The target is a bacterial flavin reductase like domain-containing protein.

Target sequence: MQMNPEAKKTALRMIPYGLYVLTTEDADGRISGATVNWVTQTSFQPPLVAVGVKQDSLVHDIIKKSGSFALNVLGKNQQGMAYAFFKPAERDGGKLGGHDFHRGEGGCPLIDEAPAFVECTLSGSVEKGDHSLFVGEVIQAGVNQEPEGRADEATLWLSDLGEKTFYGG

Starting binder sequence: MEVRIDLSPEEREDARLMLEFFKEEFGDKFDGIYLDGDELVYDSDPSKGGEFMSFMDKEDFYNMFESLLEYAREELRKRRQ

In silico complex, binder last:
């Protein structure tokens, strides 16, 4: 039975998304980051998040090897950082994708300019389709810049990039 | 996937400045975006520098590409003031 393509597209686009920079590093020193939006919390105890990650991306390979990743929250005016990480980030000295970073307690790169982060160890995955679902248990979290007002409204949303924009990173 | 956007003469000069801005701010991350005559081109083929592969179809890519141009235009205005 064939699904109506217009209805499928519309229904899937009714799912609202924030924007995050996923960062990761493995023991061989491979380090990268990428803008992602298919992100949600899925458990309180243990604290779990899930993220869709493009299967043919560098960050996918690094996460599979390292077993860890971080999600860096983007502030309302950090569209530039979102665009900078639309393709795999490269390290140049103390910068990743052109932004200063330091390593978290779990070894993941954390972007200094990000208002908040969660650092995760990989807890499970579903490797089907063009994106794998990675489930991460949050082992560290920090707030570098307190949100004004409602926390989730103070961050960058996919819709903030434009009325007609859609991305599945 | 390849997206092409026709530009007016004024838009072509703005696009050139925007591409210089992207090169300065993001390095080679935007090599897959370039001017070809009167058109601004984004080619998502990794062999051509385009590694932004997270769009369902050409319309999605076109809309995000226009948003990138508008973002760059706004940042260039800030620099001129």
């Amino acid at each position: 039975m064939q699904m109506n393509p217009e209805a499928k597209k519309t229904a899937l686009r009714m799912i609202p998304y924030g924007l995050y920079v996923l960062t990761t590093e493995d023991a061989d020193g491979r380090i990268s980051g990428a803008t992602v939006n298919w992100v949600t919390q899925t458990s309180f105890q243990p604290p779990l998040v899930a993220v869709g990650v493009k299967q043919d991306s560098l960050v996918h390979d690094i996460i599979k090897k390292s077993g860890s990743f971080a999600l860096n929250v983007l502030g309302k005016n950090q569209q530039g950082m979102a665009y900078a990480f639309f393709k795999p980030a490269e390290r140049d000295g103390g910068k990743l994708g052109g932004h200063d970073f330091h390593r978290g307690e779990g070894g993941c790169p954390l972007i200094d300019e990000a208002p908040a982060f969660v650092e995760c160890t990989l807890s499970g995955s579903v490797e089907k389709g063009d994106h794998s679902l990675f489930v991460g248990e949050v082992i560290q979290a920090g707030v570098n810049q307190e949100p004004e007002g409602r926390a989730d409204e103070a961050t960058l949303w996919l819709s903030d990039l434009g009325e007609k924009t859609f991305y599945g990173g | 996937m390849e997206v092409r956007i026709d530009l007016s003469p004024e838009e072509r000069e703005d696009a050139r400045l925007m591409l210089e801005f992207f090169k300065e701010e993001f390095g080679d991350k935007f090599d897959g975006i370039y001017l070809d005559g009167d058109e601004l081109v984004y080619d998502s083929d990794p062999s051509k520098g385009g590694e932004f592969m997270s769009f369902m179809d050409k319309e999605d890519f076109y809309n995000m590409f226009e948003s990138l141009l508008e973002y760059a235009r706004e940042e260039l205005r800030k620099r001129r003031q």

All structures here are computed rather than measured, so read every effect on binding as a prediction.

## Step 1: K29D+F52E+D60W

Q: The binder's Lys29 and Phe52 both touch the target's Lys87, Phe52 also meets its Phe86, and Asp60 pairs with its Arg13. What's the predicted binding outcome of K29D+F52E+D60W?

A: A reduction, with no reliable docking. Losing aromatic packing or the salt bridge could be responsible, but the edits can't be separated.

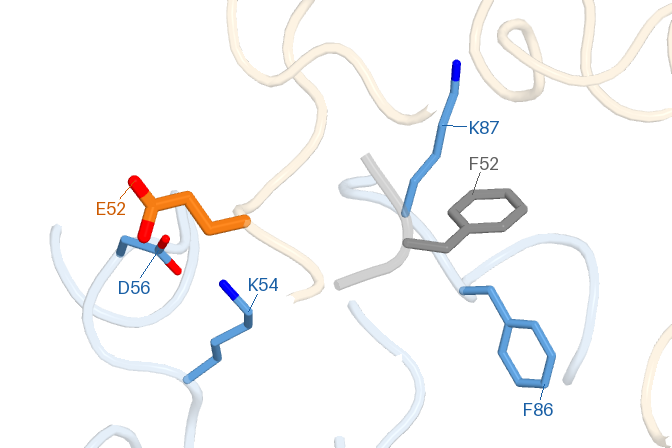
F52E overlaid on the earlier pose near target Phe86 and Lys87, with the old side chain gray, the new one orange and target residues blue. The close-ups each come from a single predicted structure, whose polar contacts are dashed; the discussion ignores those that don't recur across predictions.

## Step 2: F26H+L68Y

Q: The binder's Phe26 rests on the target's Ala84, and Leu68 on its Tyr83. Does F26H+L68Y sacrifice predicted binding strength?

A: Yes, and the pose becomes uncertain. Both edits add polarity, which may suit this nonpolar packing poorly.

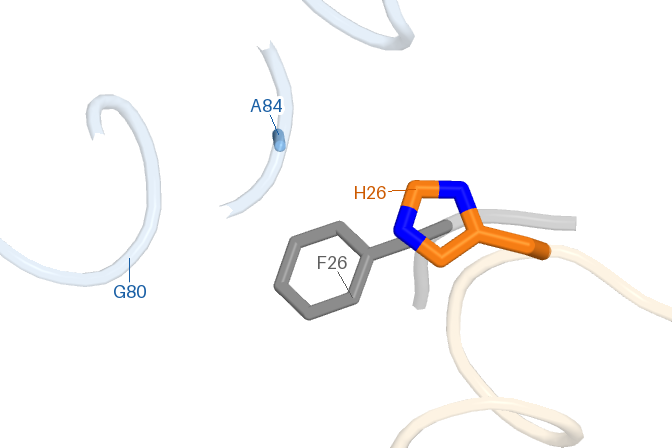
F26H overlaid on the earlier pose near target Gly80 and Ala84.

## Step 3: E59L

Q: The binder's Glu59 forms a salt bridge with the target's Lys9. Real talk, is E59L bad news for binding?

A: Yes, predicted binding suffers, and no convincing pose emerges. Leucine cannot pair with lysine, which probably matters in this arrangement.

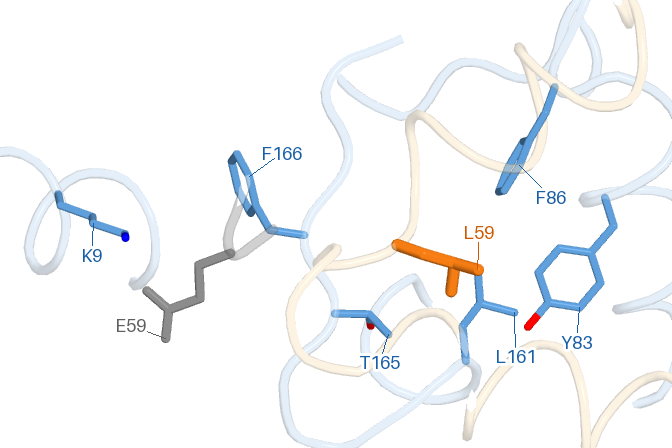
E59L overlaid on the earlier pose near target Lys9 and Phe166.

## Step 4: Y71L

Q: The binder's Tyr71 lies against the target's Gln79, Gly80 and Tyr83. Does Y71L strengthen binding?

A: No, modelled binding gets weaker and the placement is unreliable. A broad ring likely covers this helical surface better than leucine can.

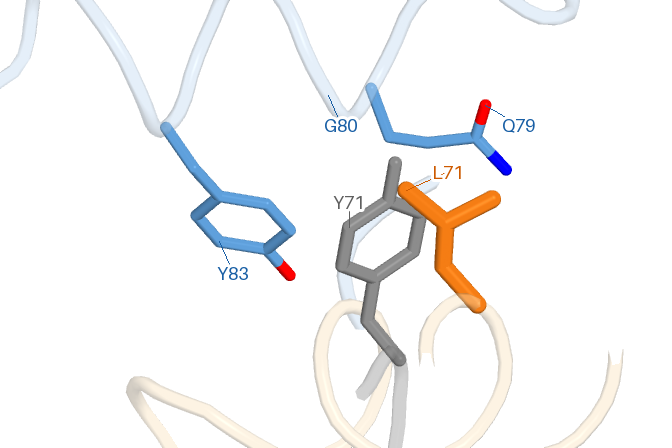
Y71L overlaid on the earlier pose near target Gln79, Gly80 and Tyr83.

## Step 5: D60A

Q: The binder's Asp60 pairs with the target's Arg13 and touches its Phe166. If the baseline acquires D60A, which way is binding expected to move?

A: Downward, most likely, with no dependable pose. Like tryptophan in step 1, alanine removes the charge, suggesting that Arg13 needs an acidic partner.

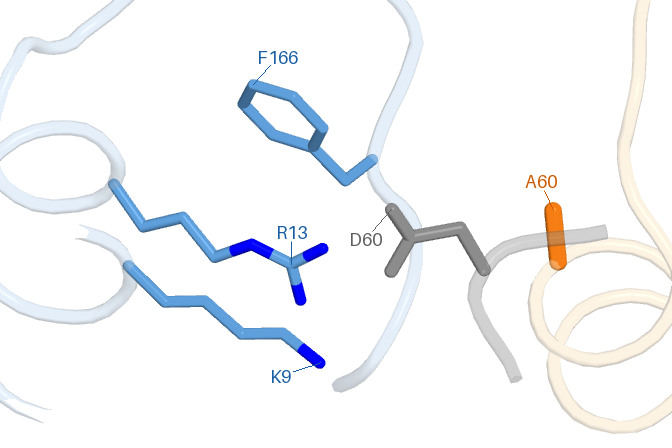
D60A overlaid on the earlier pose near target Lys9, Arg13 and Phe166.

## Step 6: K29Q

Q: The binder's Lys29 leans on the target's Lys87 and hydrogen-bonds to it through its own backbone. Is K29Q something I'd regret ordering?

A: No, predicted binding improves greatly, and this becomes the baseline. Gln29 nestles against the target's Ala84 and Lys87 and hydrogen-bonds to their backbones. A neutral amide probably supplies those bonds while relieving repulsion between the lysines.

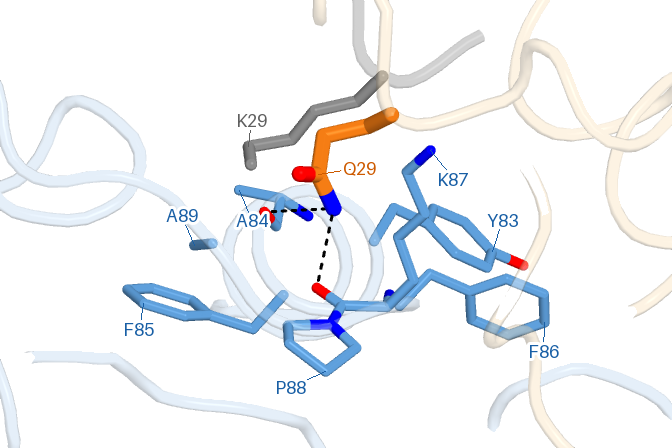
K29Q beside target Ala84, Phe86 and Lys87.

## Step 7: F26Y+M53P+Y71E

Q: The binder's Phe26 and Tyr71 flank the target's Tyr83, while Met53 touches its Thr35, Phe86, Tyr167 and Gly169. What's the predicted outcome of F26Y+M53P+Y71E?

A: A large reduction, with no trustworthy docking. Proline may constrain the loop and glutamate gives up a ring, but blame can't be assigned.

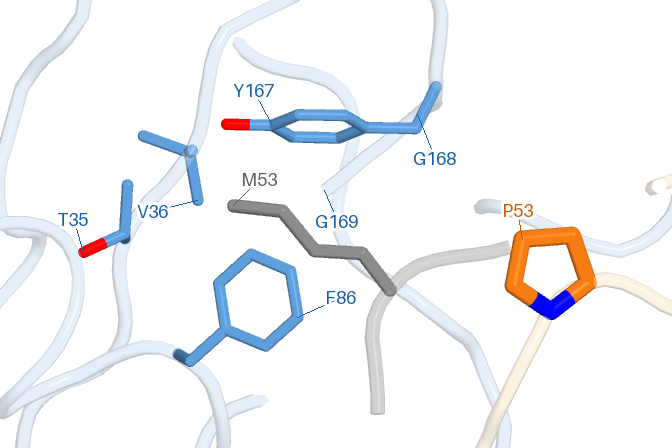
M53P overlaid on the earlier pose near target Thr35, Phe86 and Tyr167.

## Step 8: F26L

Q: The binder's Phe26 covers the target's Tyr83 and Ala84. Does F26L sacrifice predicted strength?

A: Yes, a great deal. Leu26 reaches only Ala84, and the binder's Gln29 loses its bond to the backbone of target Lys87. Phenylalanine's ring probably both fills this spot and steadies the neighboring loop.

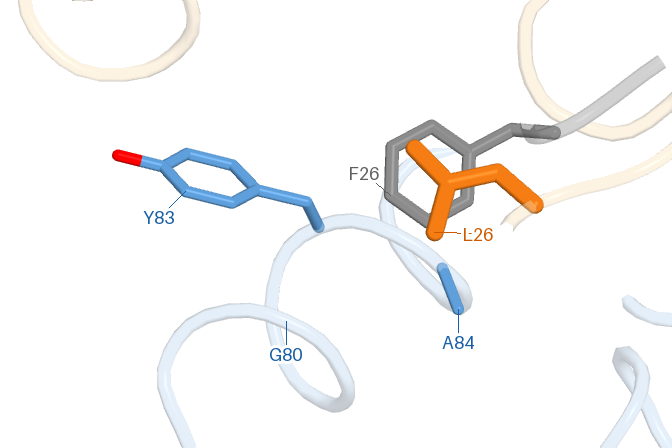
F26L beside target Gly80, Tyr83 and Ala84.

## Step 9: G50S+E51Q+S54D

Q: The binder's Gly50 and Glu51 only graze the target around Lys87, and Ser54 makes a backbone bond with its Gly168. Is G50S+E51Q+S54D bad news?

A: No, good news: predicted binding rises, giving a new baseline with a shifted pose. Ser50 bonds to the backbone of target Phe86, Gln51 to the target's Lys54, Ser57 and Tyr167, and Asp54 forms a salt bridge with target Lys54. Together these seem to outweigh lost contacts, including Glu59's bridge to target Lys9, though no single edit can take credit.

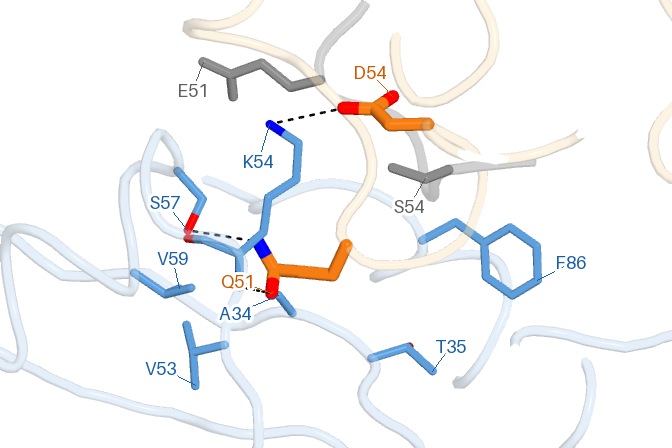
E51Q and S54D near target Ala34, Lys54 and Ser57, with the old binder overlaid on the new pose.

## Step 10: F26V+Q51M

Q: The binder's Phe26 now spans the target's Gly80, Tyr83 and Ala84, while Gln51 bonds to its Lys54, Ser57 and Tyr167. Does F26V+Q51M strengthen binding?

A: No, computed binding weakens. Val26 keeps only Ala84, and Met51 trades its hydrogen bonds for contact with target Phe86. Either loss could explain the drop.

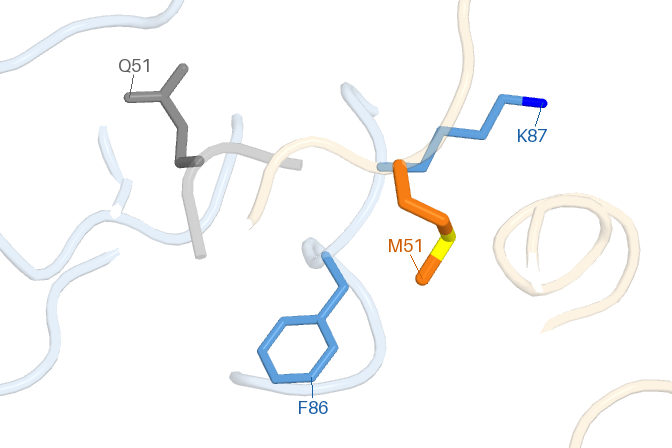
Q51M near target Phe86 and Lys87, with the old binder overlaid on the new pose.

## Step 11: Q51K+D54E+F55M

Q: The binder's Gln51, Asp54 and Phe55 surround the target's Lys54, with Phe55 also touching its Asp130, His131 and Tyr167. Which way would Q51K+D54E+F55M move predicted binding?

A: Downward, and the pose shifts. Glu54 keeps the salt bridge, but Lys51 bonds to the backbone of target Asp56 instead, and Met55 finds no lasting contact. The bridge alone apparently cannot hold the loop in place.

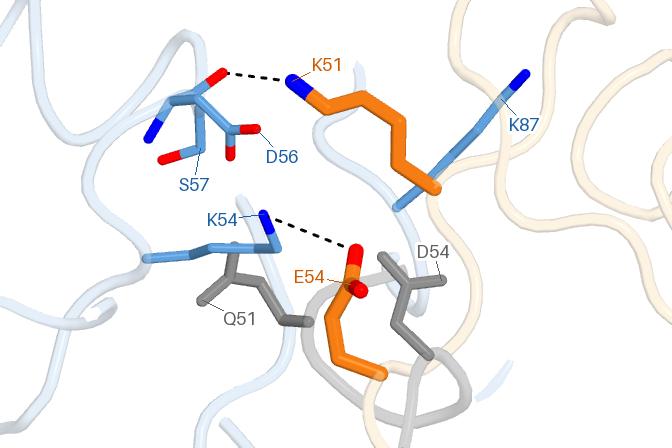
Q51K and D54E near target Lys54 and Asp56, with the old binder overlaid on the new pose.

## Step 12: Y71M

Q: The binder's Tyr71 sits against the target's Gln79 and Tyr83. Would I regret ordering Y71M?

A: Probably; predicted binding gets far worse and the docking is uncertain. Leucine also fell short here, so hydrophobicity alone seems a poor substitute for tyrosine.

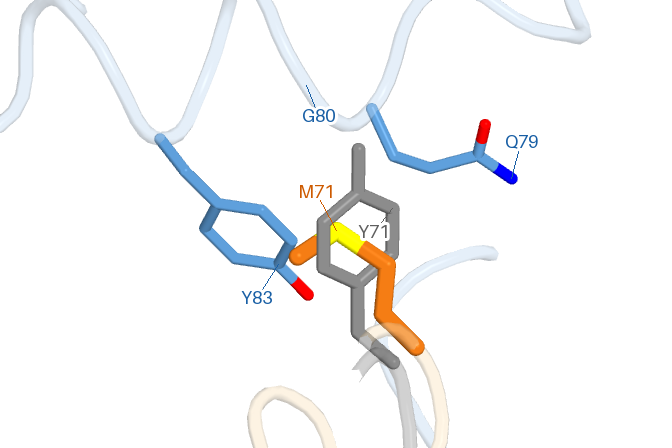
Y71M beside target Gln79, Gly80 and Tyr83.

## Step 13: Q51N+M64K

Q: The binder's Gln51 bonds to the target's Lys54, Ser57 and Tyr167, and Met64 rests on its Phe86. What's the predicted outcome of Q51N+M64K?

A: A large reduction. Asn51 only brushes the target, while Lys64 leaves Phe86 and bonds to the backbone of target Phe166. Shorter reach, a new charge at a nonpolar contact, or both may be responsible.

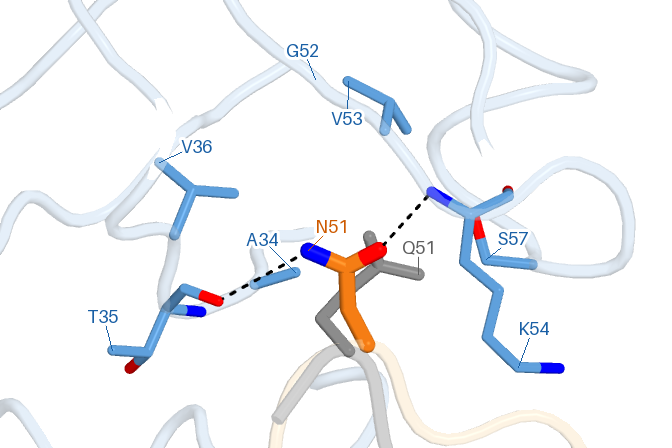
Q51N beside target Ala34, Lys54 and Ser57.

## Step 14: F52W

Q: The binder's Phe52 sits among the target's Leu19, Asn37, Phe86, Leu158, Leu161 and Tyr167. Does F52W sacrifice predicted strength?

A: Yes, heavily. Trp52 retains only Phe86 and Tyr167, and the binder's Gln51 loses hold of target Lys54. The larger ring probably fits the pocket poorly and displaces the loop.

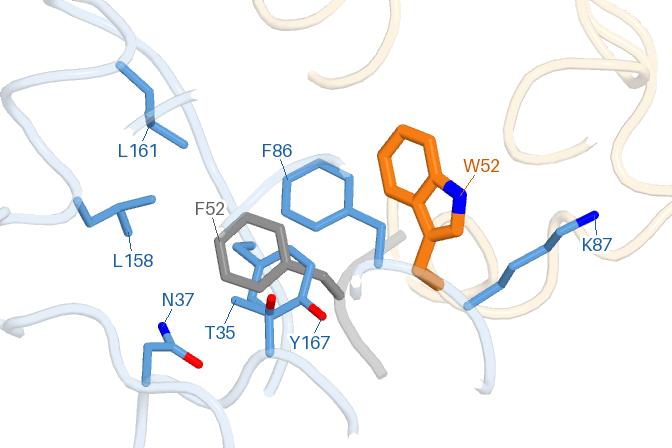
F52W beside target Asn37, Phe86 and Tyr167.

## Step 15: S8T+F52L

Q: The binder's Ser8 has no lasting target contact, and Phe52 occupies the pocket by the target's Phe86 and Tyr167. Is S8T+F52L bad news?

A: No, predicted binding rises, and this becomes the baseline. Thr8 still makes no lasting contact, while Leu52 touches the target's Thr35, Asn37, Phe86 and Tyr167. A smaller side chain may sit more comfortably, but the contacts don't clearly explain the gain, and neither edit is tested alone.

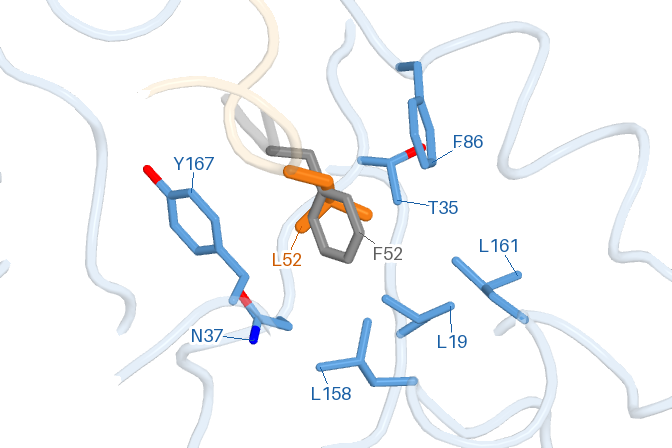
F52L beside target Thr35, Asn37, Phe86 and Tyr167.

## Step 16: D31L

Q: The binder's Asp31 forms a salt bridge with the target's Lys87. Does D31L strengthen binding?

A: No, modelled binding gets much weaker. Leu31 touches target Phe86, but the bridge disappears, as do bonds from binder Asp28 to target Lys87 and from binder Gln29 to target Ala84. The charge pair likely anchors this whole loop.

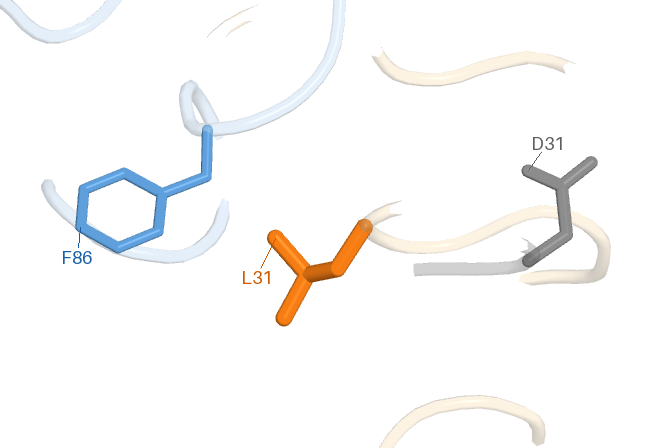
D31L near target Phe86, with the old binder overlaid on the new pose.

## What this target wants

The best design comes from step 15 and carries S8T+K29Q+G50S+E51Q+F52L+S54D. It has a confidently modelled interface and is predicted to bind far better than the start.

Final binder sequence: MEVRIDLTPEEREDARLMLEFFKEEFGDQFDGIYLDGDELVYDSDPSKGSQLMDFMDKEDFYNMFESLLEYAREELRKRRQ

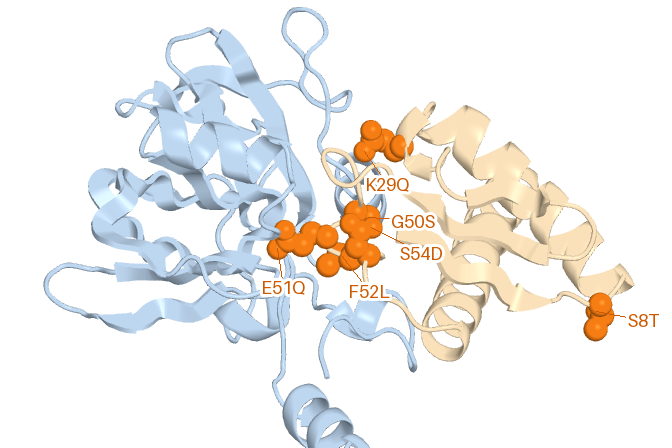
The whole final complex, with the target pale blue, the binder pale orange and side chains that differ from the start as orange spheres.

The predictions favor aromatic cover for the target's helix around Tyr83, supplied by the binder's Phe26 and Tyr71 alongside Leu68. Near the target's Phe86, they favor moderately sized nonpolar side chains, as in the binder's Leu52, Met53 and Met64.

Target lysines and arginine appear to want acidic partners: binder Asp31 for Lys87, Asp54 for Lys54, Asp57 for Lys9 and Asp60 for Arg13. Exposed target backbone suits neutral hydrogen bonders, clearly the binder's Gln29 and, with less separate evidence, Ser50 and Gln51.

On the binder, the predictions argue against aliphatic replacements at 26 or 71, tryptophan at 52, lysine at 29, and removing the charge at 31 or 60.